# A minibinder against an actinomycete NMP kinase

The target is a broad-specificity NMP kinase from Actinomycetes, and the starting design is a helical minibinder of 88 residues. All structures and binding effects here are computed predictions, not measurements.

Target: MGVRNYLVEGVSTTGKTSVCRELQRRGEHAVNGDTELAYQGDPVTGEPTDVPAHEHHLWHVDRVEALVADRSRERTFLCGGSRNHGRFLGLFDEVFVLTIDEATLEERLAARPADEFGSAPDERELVRRLRRTQEDVPDGTRIDATRPLTEVVDDILRRTAG

Starting design: HLESGREQLQFLLNMLKDFRNVVYFENLDPEILEYFREQAREIMEEIEEALDGVDEDDEAGAEKLRKKFKKKKRELLDEFFDALKAAQ

Co-folded model of the target and the binder:
């Protein structure tokens, strides 16, 4: 895919979907991993499962490979997270990890519509734990996502120049 | 607010470890896959040696090495994806 391939990661509430949409608006090839790549699967075998669990949020490795191997675009951004990113992380030129502080997390959780993930008390606690521990997020270049969306995306694009 | 050059070198090392575990491109001959795993291992060894040789407070030195190895990884990936395309 991109001739250069980038992963945009971060805990829920850091703005991965918004970054994806803004990249698309600017004419970049950006793929929302949750809608285009994700499925529920066994994290050991990769086999699809109908047992719902956070641990089962995987990306289709063959789809990731096809996107990164398609050299018809100068850059591709895959936006989102998966529990199996170790299967394909090495194929990216850089991994960007959107980060927010606790205060921004609380503001964004408080503003969540009641029908979205993160609105229920147990979901809020999960998101708080995931931000604190970063346990679901790979190592990568941290991007301060407390800033306005345009500045966040400007920063990402600046780092891809070259 | 930027990651240090040493942290960035460690990120590159970890990504090369993950690259060596990428075994599921069905279109490549296992011998070709092993060639690319070996190339990744060589870069990893250079990074490990560089990490041992750069002081924790030598940020400029670490940044120079980060740029060098980022370029080496990029060249590896370019060659790898060229091999994938040729296999189709």
């Amino acid at each position: 895919m991109g001739v250069r391939n980038y992963l945009v990661e971060g805990v829920s509430t850091t703005g991965k979907t918004s970054v994806c949409r803004e990249l698309q608006r600017r004419g970049e090839h950006a793929v929302n991993g949750d809608t285009e790549l994700a499925y529920q699967g066994d994290p050991v075998t990769g086999e699809p499962t109908d047992v719902p669990a956070h641990e089962h949020h995987l990306w289709h490795v063959d789809r990731v490979e096809a996107l990164v191997a398609d050299r018809s675009r100068e850059r591709t951004f895959l936006c989102g997270g998966s529990r199996n990113h170790g299967r394909f992380l090495g194929l990216f030129d850089e991994v960007f990890v959107l980060t927010i502080d606790e205060a921004t997390l609380e503001e964004r959780l408080a503003a969540r519509p009641a029908d979205e993930f993160g609105s229920a008390p147990d979901e809020r606690e999960l998101v708080r734990r995931l931000r604190r521990t970063q346990e679901d997020v790979p190592d990568g270049t941290r991007i301060d996502a407390t800033r306005p969306l345009t500045e966040v995306v400007d920063d990402i694009l600046r780092r891809t120049a070259g | 607010h930027l990651e240090s050059g040493r942290e960035q070198l460690q990120f590159l090392l970890n990504m090369l470890k993950d690259f060596r575990n990428v075994v599921y491109f069905e279109n490549l001959d296992p011998e070709i896959l092993e060639y690319f795993r070996e190339q990744a291992r060589e870069i990893m060894e250079e990074i490990e040696e560089a990490l041992d040789g750069v002081d924790e407070d030598d940020e400029a030195g670490a940044e120079k090495l980060r740029k060098k190895f980022k370029k080496k990884k990029r060249e590896l990936l370019d060659e790898f994806f060229d091999a994938l395309k040729a296999a189709q």

The binder meets the target mainly through its first and third helices. Along the first, F11 and N14 lie by target D139, while M15, D18, F19, V22 and F25 follow the target's G86–F92 stretch toward its E65. On the third, L77 and F81 cover target L91, and K70 and D78 form salt bridges. Binder E3, in the opening loop, pairs with target R142. Each round edits the working design, meaning the best so far.

## The opening loop and first helix

Round 1 makes E3D and F25Q. Binder E3 touches target T141 and holds R142 by a salt bridge and a backbone hydrogen bond; F25 rests against target E65 and L91. When these edits are introduced, predicted binding weakens. D3 only grazes target T141, and Q25 hydrogen-bonds to target R87. Aspartate may be too short to reach R142, though the lost ring could also matter. Neither edit is kept.

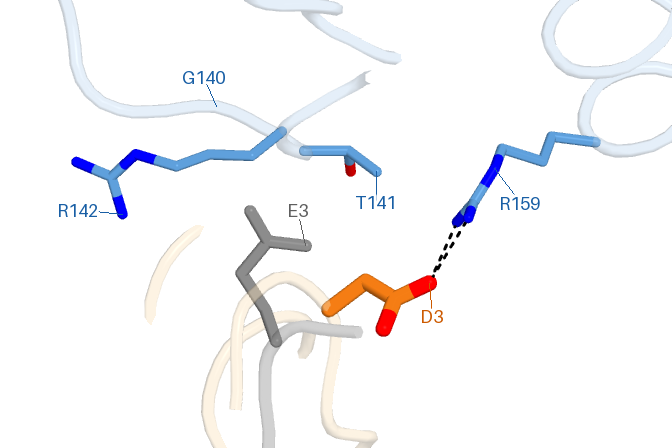
E3D near target T141 and R142, with the old side chain gray, the new one orange and target residues blue. In every panel, a dashed line is a polar contact in that particular model; the discussion ignores those that don't recur across predictions.

Round 2 makes D18Y and F25K. Binder D18 lies against target L89, and F25 against target E65 and L91. The pair's predicted affinity trails that of the working design. Y18 touches target G86 and L89 without hydrogen bonding, and K25 finds no lasting partner. The added bulk apparently does not make up for what is removed, and both edits are dropped.

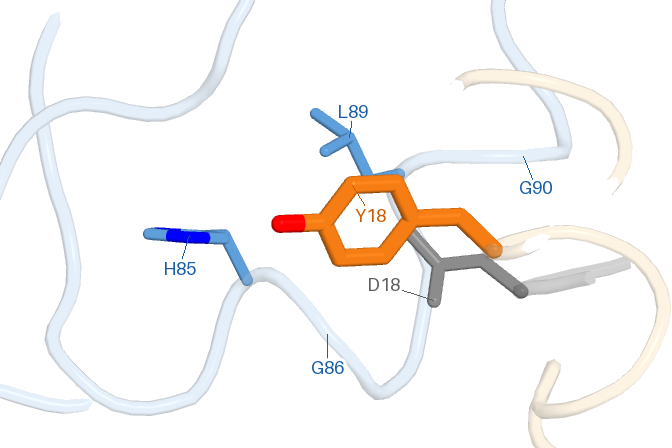
D18Y beside target G86, L89 and G90.

Round 3 makes D18N alone, again replacing the acid beside target L89. Once it is made, the binder is predicted to grip more tightly. N18 hydrogen-bonds to the backbone of target G86, L89 and G90. Asparagine is about the size of aspartate but can donate hydrogen bonds, which probably suits exposed carbonyl oxygens that an acid would repel. D18N joins the working design.

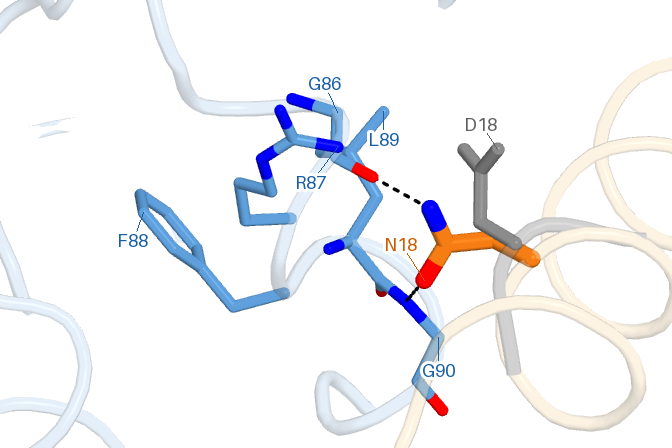
D18N along the target's G86–G90 stretch.

Round 4 makes F11R and M15F. Binder F11 covers target D139 and G140, and M15 now reaches target F92, E94 and V95. With these edits, modelled binding weakens. R11 gains a salt bridge to target D139 and a hydrogen bond to the G140 backbone, while F15 touches target L89 and V95. Binder E3, however, loses contacts with target T141 and R142, so the larger side chains may unsettle the neighboring loop. Neither is kept.

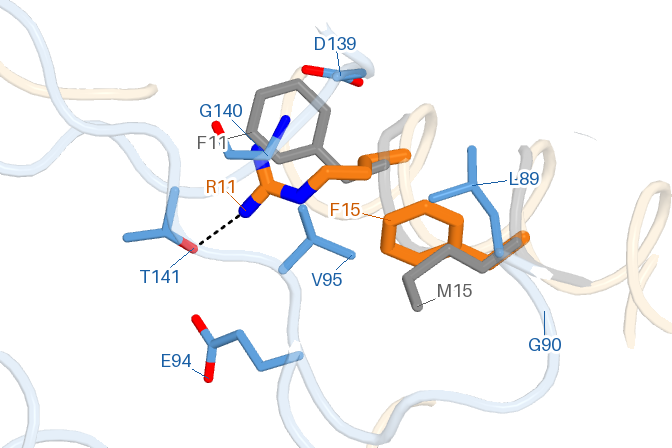
F11R and M15F with target L89, V95, D139 and G140.

Round 5 makes F11S and M15V, replacing the same ring over target D139 and G140 and the same methionine by target F92, E94 and V95. Predicted affinity falls far behind that of the working design. S11 hydrogen-bonds to the backbone of target G140, but V15 only skims the surface. Shrinking both residues probably leaves this patch underfilled, and the edits are discarded.

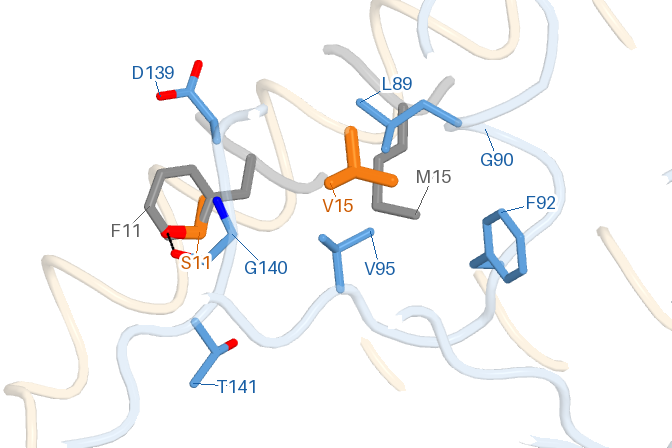
F11S and M15V with target L89, G90, D139 and G140.

Round 6 makes V22I, where the binder's valine touches target R87. The binder is expected to grip about as tightly as before. I22 extends to target F88 and L91, while binder V23 and F25 both come off L91. The gains and losses may cancel, and the working design keeps its valine.

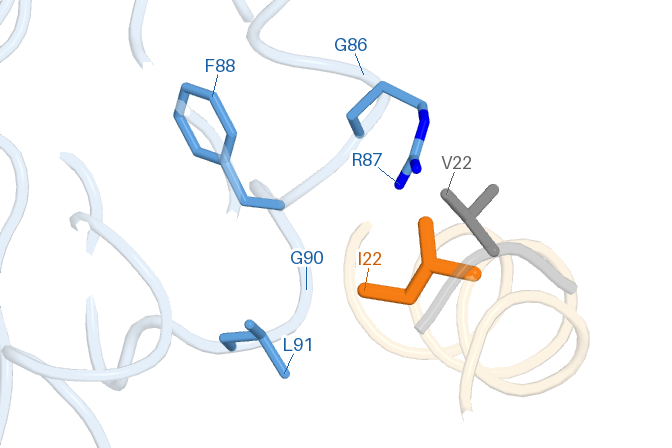
V22I beside target R87, F88 and L91.

## The helices around target L91

Round 7 makes L77I and F81D. Binder L77 now touches target D93, and F81 sits among target V68, A69, R71 and L91. When the pair is introduced, predicted binding weakens greatly. No reliable bound arrangement emerges, so new contacts cannot be read. Putting a charge into a largely nonpolar patch is a plausible cause, though L77I may contribute. Both are dropped.

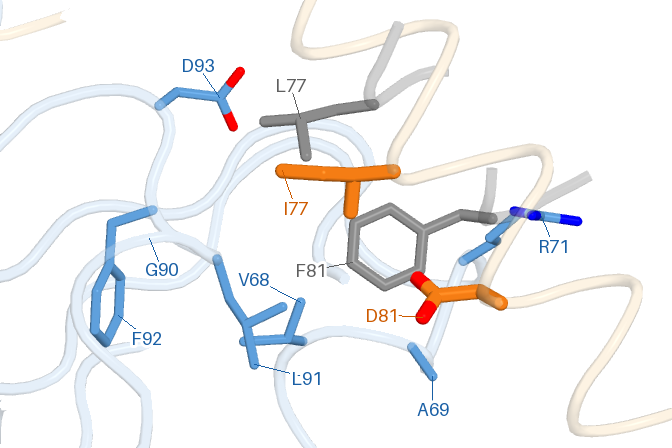
L77I and F81D near target V68, A69, R71, L91 and D93.

Round 8 makes Y24R and F25T. Binder Y24 just brushes target E65, and F25 contacts target E65 and L91. The computed affinity is below that of the working design. Neither R24 nor T25 keeps a stable contact, despite the nearby acid that might attract an arginine. Losing both rings may loosen this end of the helix, and neither edit is retained.

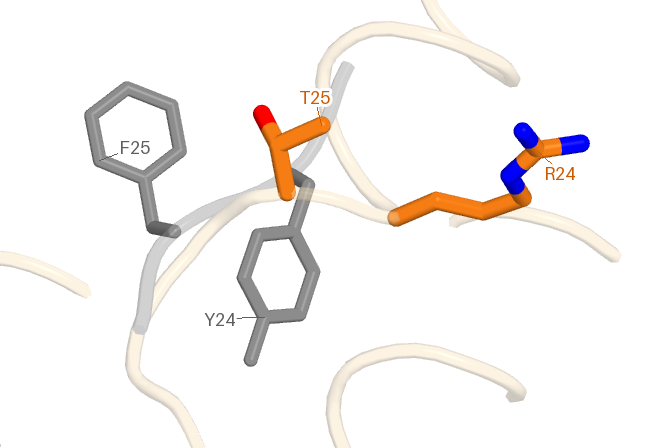
Y24R and F25T, with the old binder laid onto the new pose and no target residue close enough to draw.

Round 9 makes N18Y and F19Y. Binder N18 bonds to the backbone of target G86, L89 and G90, and F19 lies over G90. Once these edits are made, the predicted grip is much looser. Y18 touches target G86 and L89, and Y19 touches target G90 and L91, but the hydrogen bonds from position 18 are gone. That loss is the likely cost, although F19Y is not tested separately. Both are set aside.

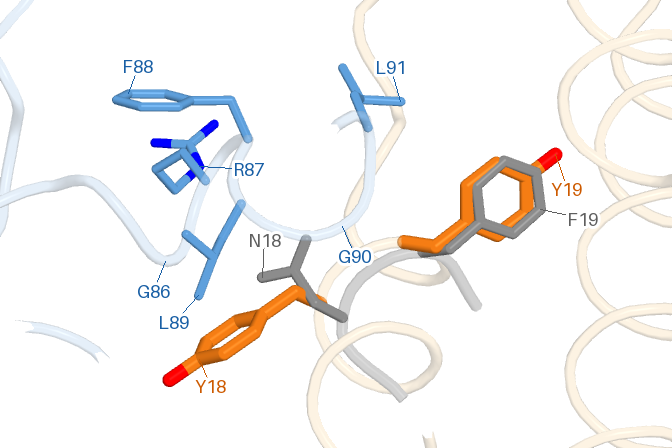
N18Y and F19Y along target G86–L91.

Round 10 makes K73R, where the binder's lysine hydrogen-bonds to the backbone of target F92. Predicted binding is essentially unchanged. R73 bonds to the backbone of target G90, F92 and D93, while binder E3 loses contacts with target T141 and R142. Either long, basic side chain seems able to serve this backbone, and lysine stays.

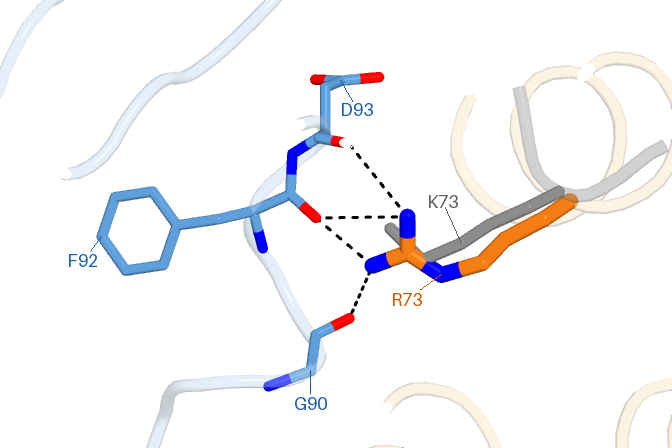
K73R with target G90, F92 and D93.

## Target L89–V95 and D139–R142

Round 11 makes M15L, replacing the binder methionine that touches target F92, E94 and V95. Its modelled affinity about equals that of the working design. L15 settles against target L89 instead, apparently trading one nonpolar contact area for a comparable one. The edit is not carried forward from this round.

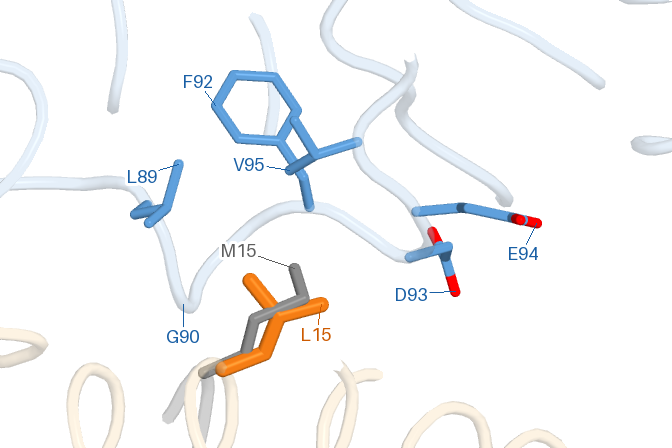
M15L among target L89, F92, E94 and V95.

Round 12 makes E3K and V23I. Binder E3 lies along target T141 and R142, bonding to the R142 backbone, and V23 touches target L91. The edited binder is predicted to hold on far more loosely. K3 leaves target R142 for the G140 backbone, I23 hardly reaches target L91, and binder N14 loses its bond to target D139. Repulsion between lysine and R142 would fit, though V23I may share the cost. Neither is kept.

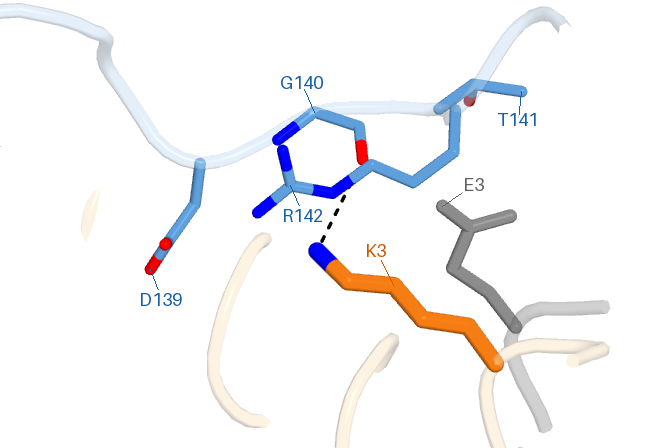
E3K near target G140, T141 and R142.

Round 13 makes F19H and R74M. Binder F19 covers target G90, and R74 touches the like-charged target R4. With both introduced, computed binding is much weaker. The model gives no dependable placement, so contacts cannot explain the result. Polar histidine may be a poor cover for G90, but the two effects cannot be separated. Both edits are discarded.

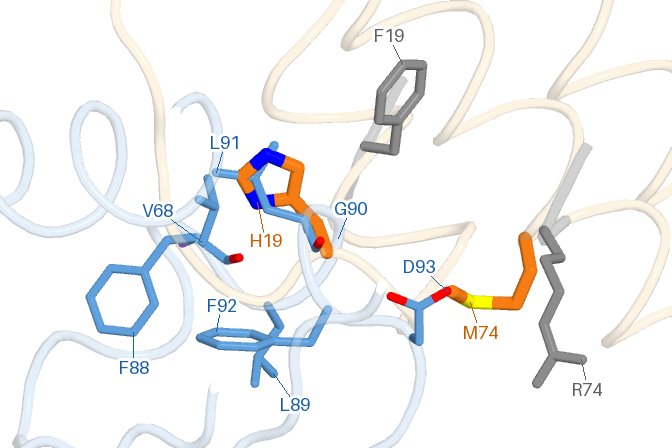
F19H and R74M near target G90, L91 and D93, with the variant laid onto the earlier design's pose.

Round 14 makes F11L and M15L. Binder F11 lies over target D139 and G140, and M15 against target F92, E94 and V95. The pair's predicted affinity exceeds that of the working design. L11 keeps the same partners as the ring, and L15 touches target L89. Since M15L alone was neutral, the gain probably comes from F11L or from the combination, perhaps through a better fit that the contacts do not reveal. Both edits are carried forward.

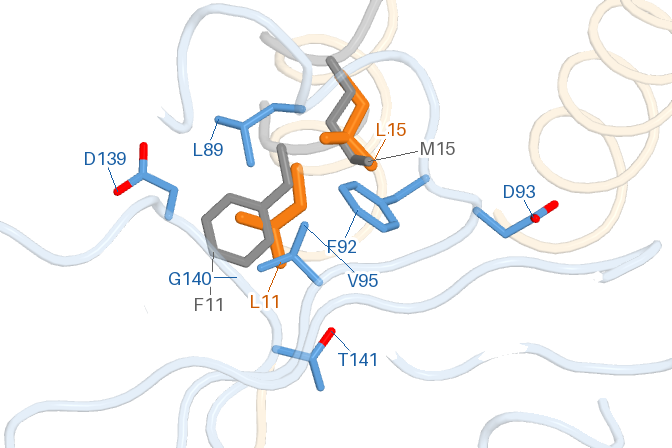
F11L and M15L with target L89, D139 and G140.

## Target E65–R71 and G86–L91

Round 15 makes F81A, removing the binder ring that lies among target V68, A69, R71 and L91. The expected grip is looser than that of the working design. A81 touches only target R71. This single edit suggests that covering the nonpolar patch matters, in keeping with round 7. F81 stays.

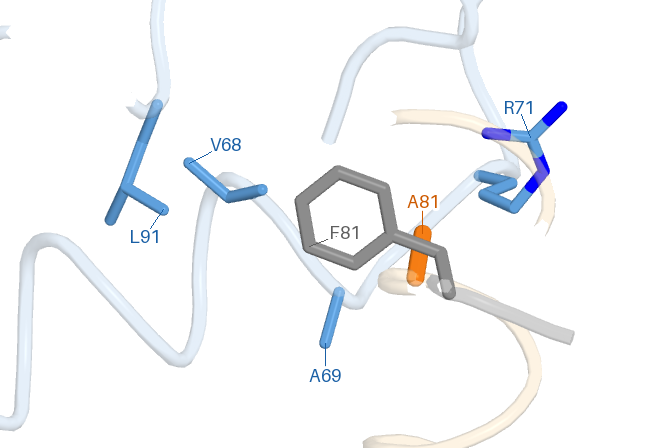
F81A facing target V68, A69, R71 and L91.

Round 16 makes N18A and F25M. Binder N18 bonds to the backbone of target G86, L89 and G90, and F25 touches target E65 and L91. When these are introduced, predicted binding weakens. A18 merely touches target L89, and M25 lies against target R87. Alanine has no side-chain donor for the backbone, which probably accounts for at least part of the loss. Neither edit is kept.

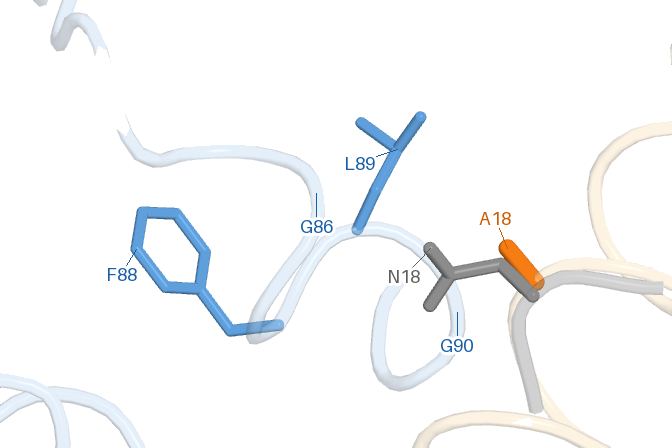
N18A beside target G86, L89 and G90.

Round 17 makes V22I and L84K. Binder V22 contacts target R87, and L84 only grazes target A69. The predicted affinity surpasses that of the working design. I22 spreads over target R87, F88, G90 and L91, and K84 forms a salt bridge with target E65. Elsewhere, binder R66 pairs with target E94, and binder F25 leaves target E65 and L91. V22I was neutral on an earlier design, which points to the lysine, but L84K is never tested alone. Both edits are kept.

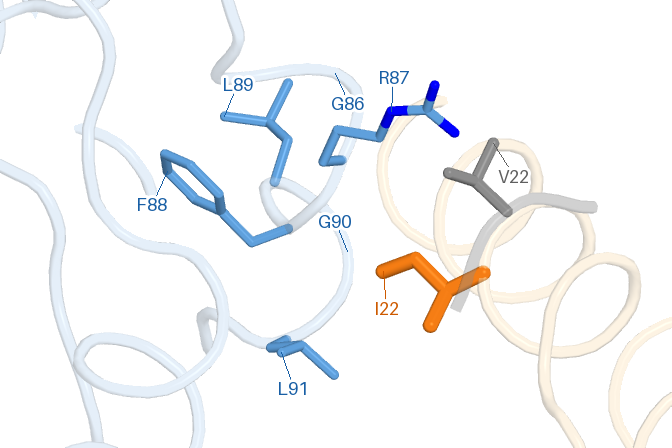
V22I against target R87, F88, G90 and L91.

## The complete interface

The best design overall carries F11L, M15L, D18N, V22I and L84K. It is predicted to bind far better than the start, with a confidently modelled interface.

Final design: HLESGREQLQLLLNLLKNFRNIVYFENLDPEILEYFREQAREIMEEIEEALDGVDEDDEAGAEKLRKKFKKKKRELLDEFFDAKKAAQ

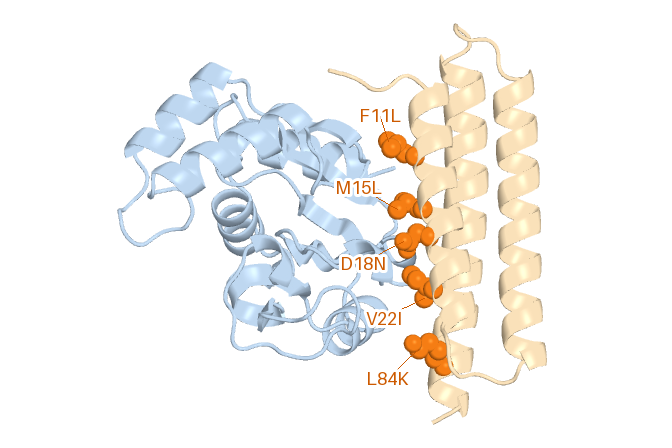
The whole final complex, with the target pale blue, the binder pale orange and side chains that differ from the start as orange spheres.

The predictions favor a binder that supplies hydrogen-bond donors to the target's G86–F92 backbone and surrounds them with nonpolar side chains. The clearest single-edit evidence supports asparagine at binder position 18 and a large nonpolar residue, here phenylalanine, at 81 over target V68, A69 and L91. Leucines at binder positions 11 and 15 work together, lysine or arginine serves at 73, and F19 and I22 cover target G90. At the edges, the favored design has complementary charges: binder E3 for target R142, and binder K84 for target E65.

The predictions disfavor an acid at binder position 18 and alanine at 81. Evidence from paired edits also argues against tyrosine or alanine at 18, an acid at 81, a base or shorter acid at 3, and small residues at 11 and 15. Every pair replacing binder F19 or F25 is predicted to bind less well, although F25 loses its target contacts in the best design and its role remains uncertain. A new salt bridge or hydrogen bond is not enough by itself, since several variants gain one and still lose predicted affinity.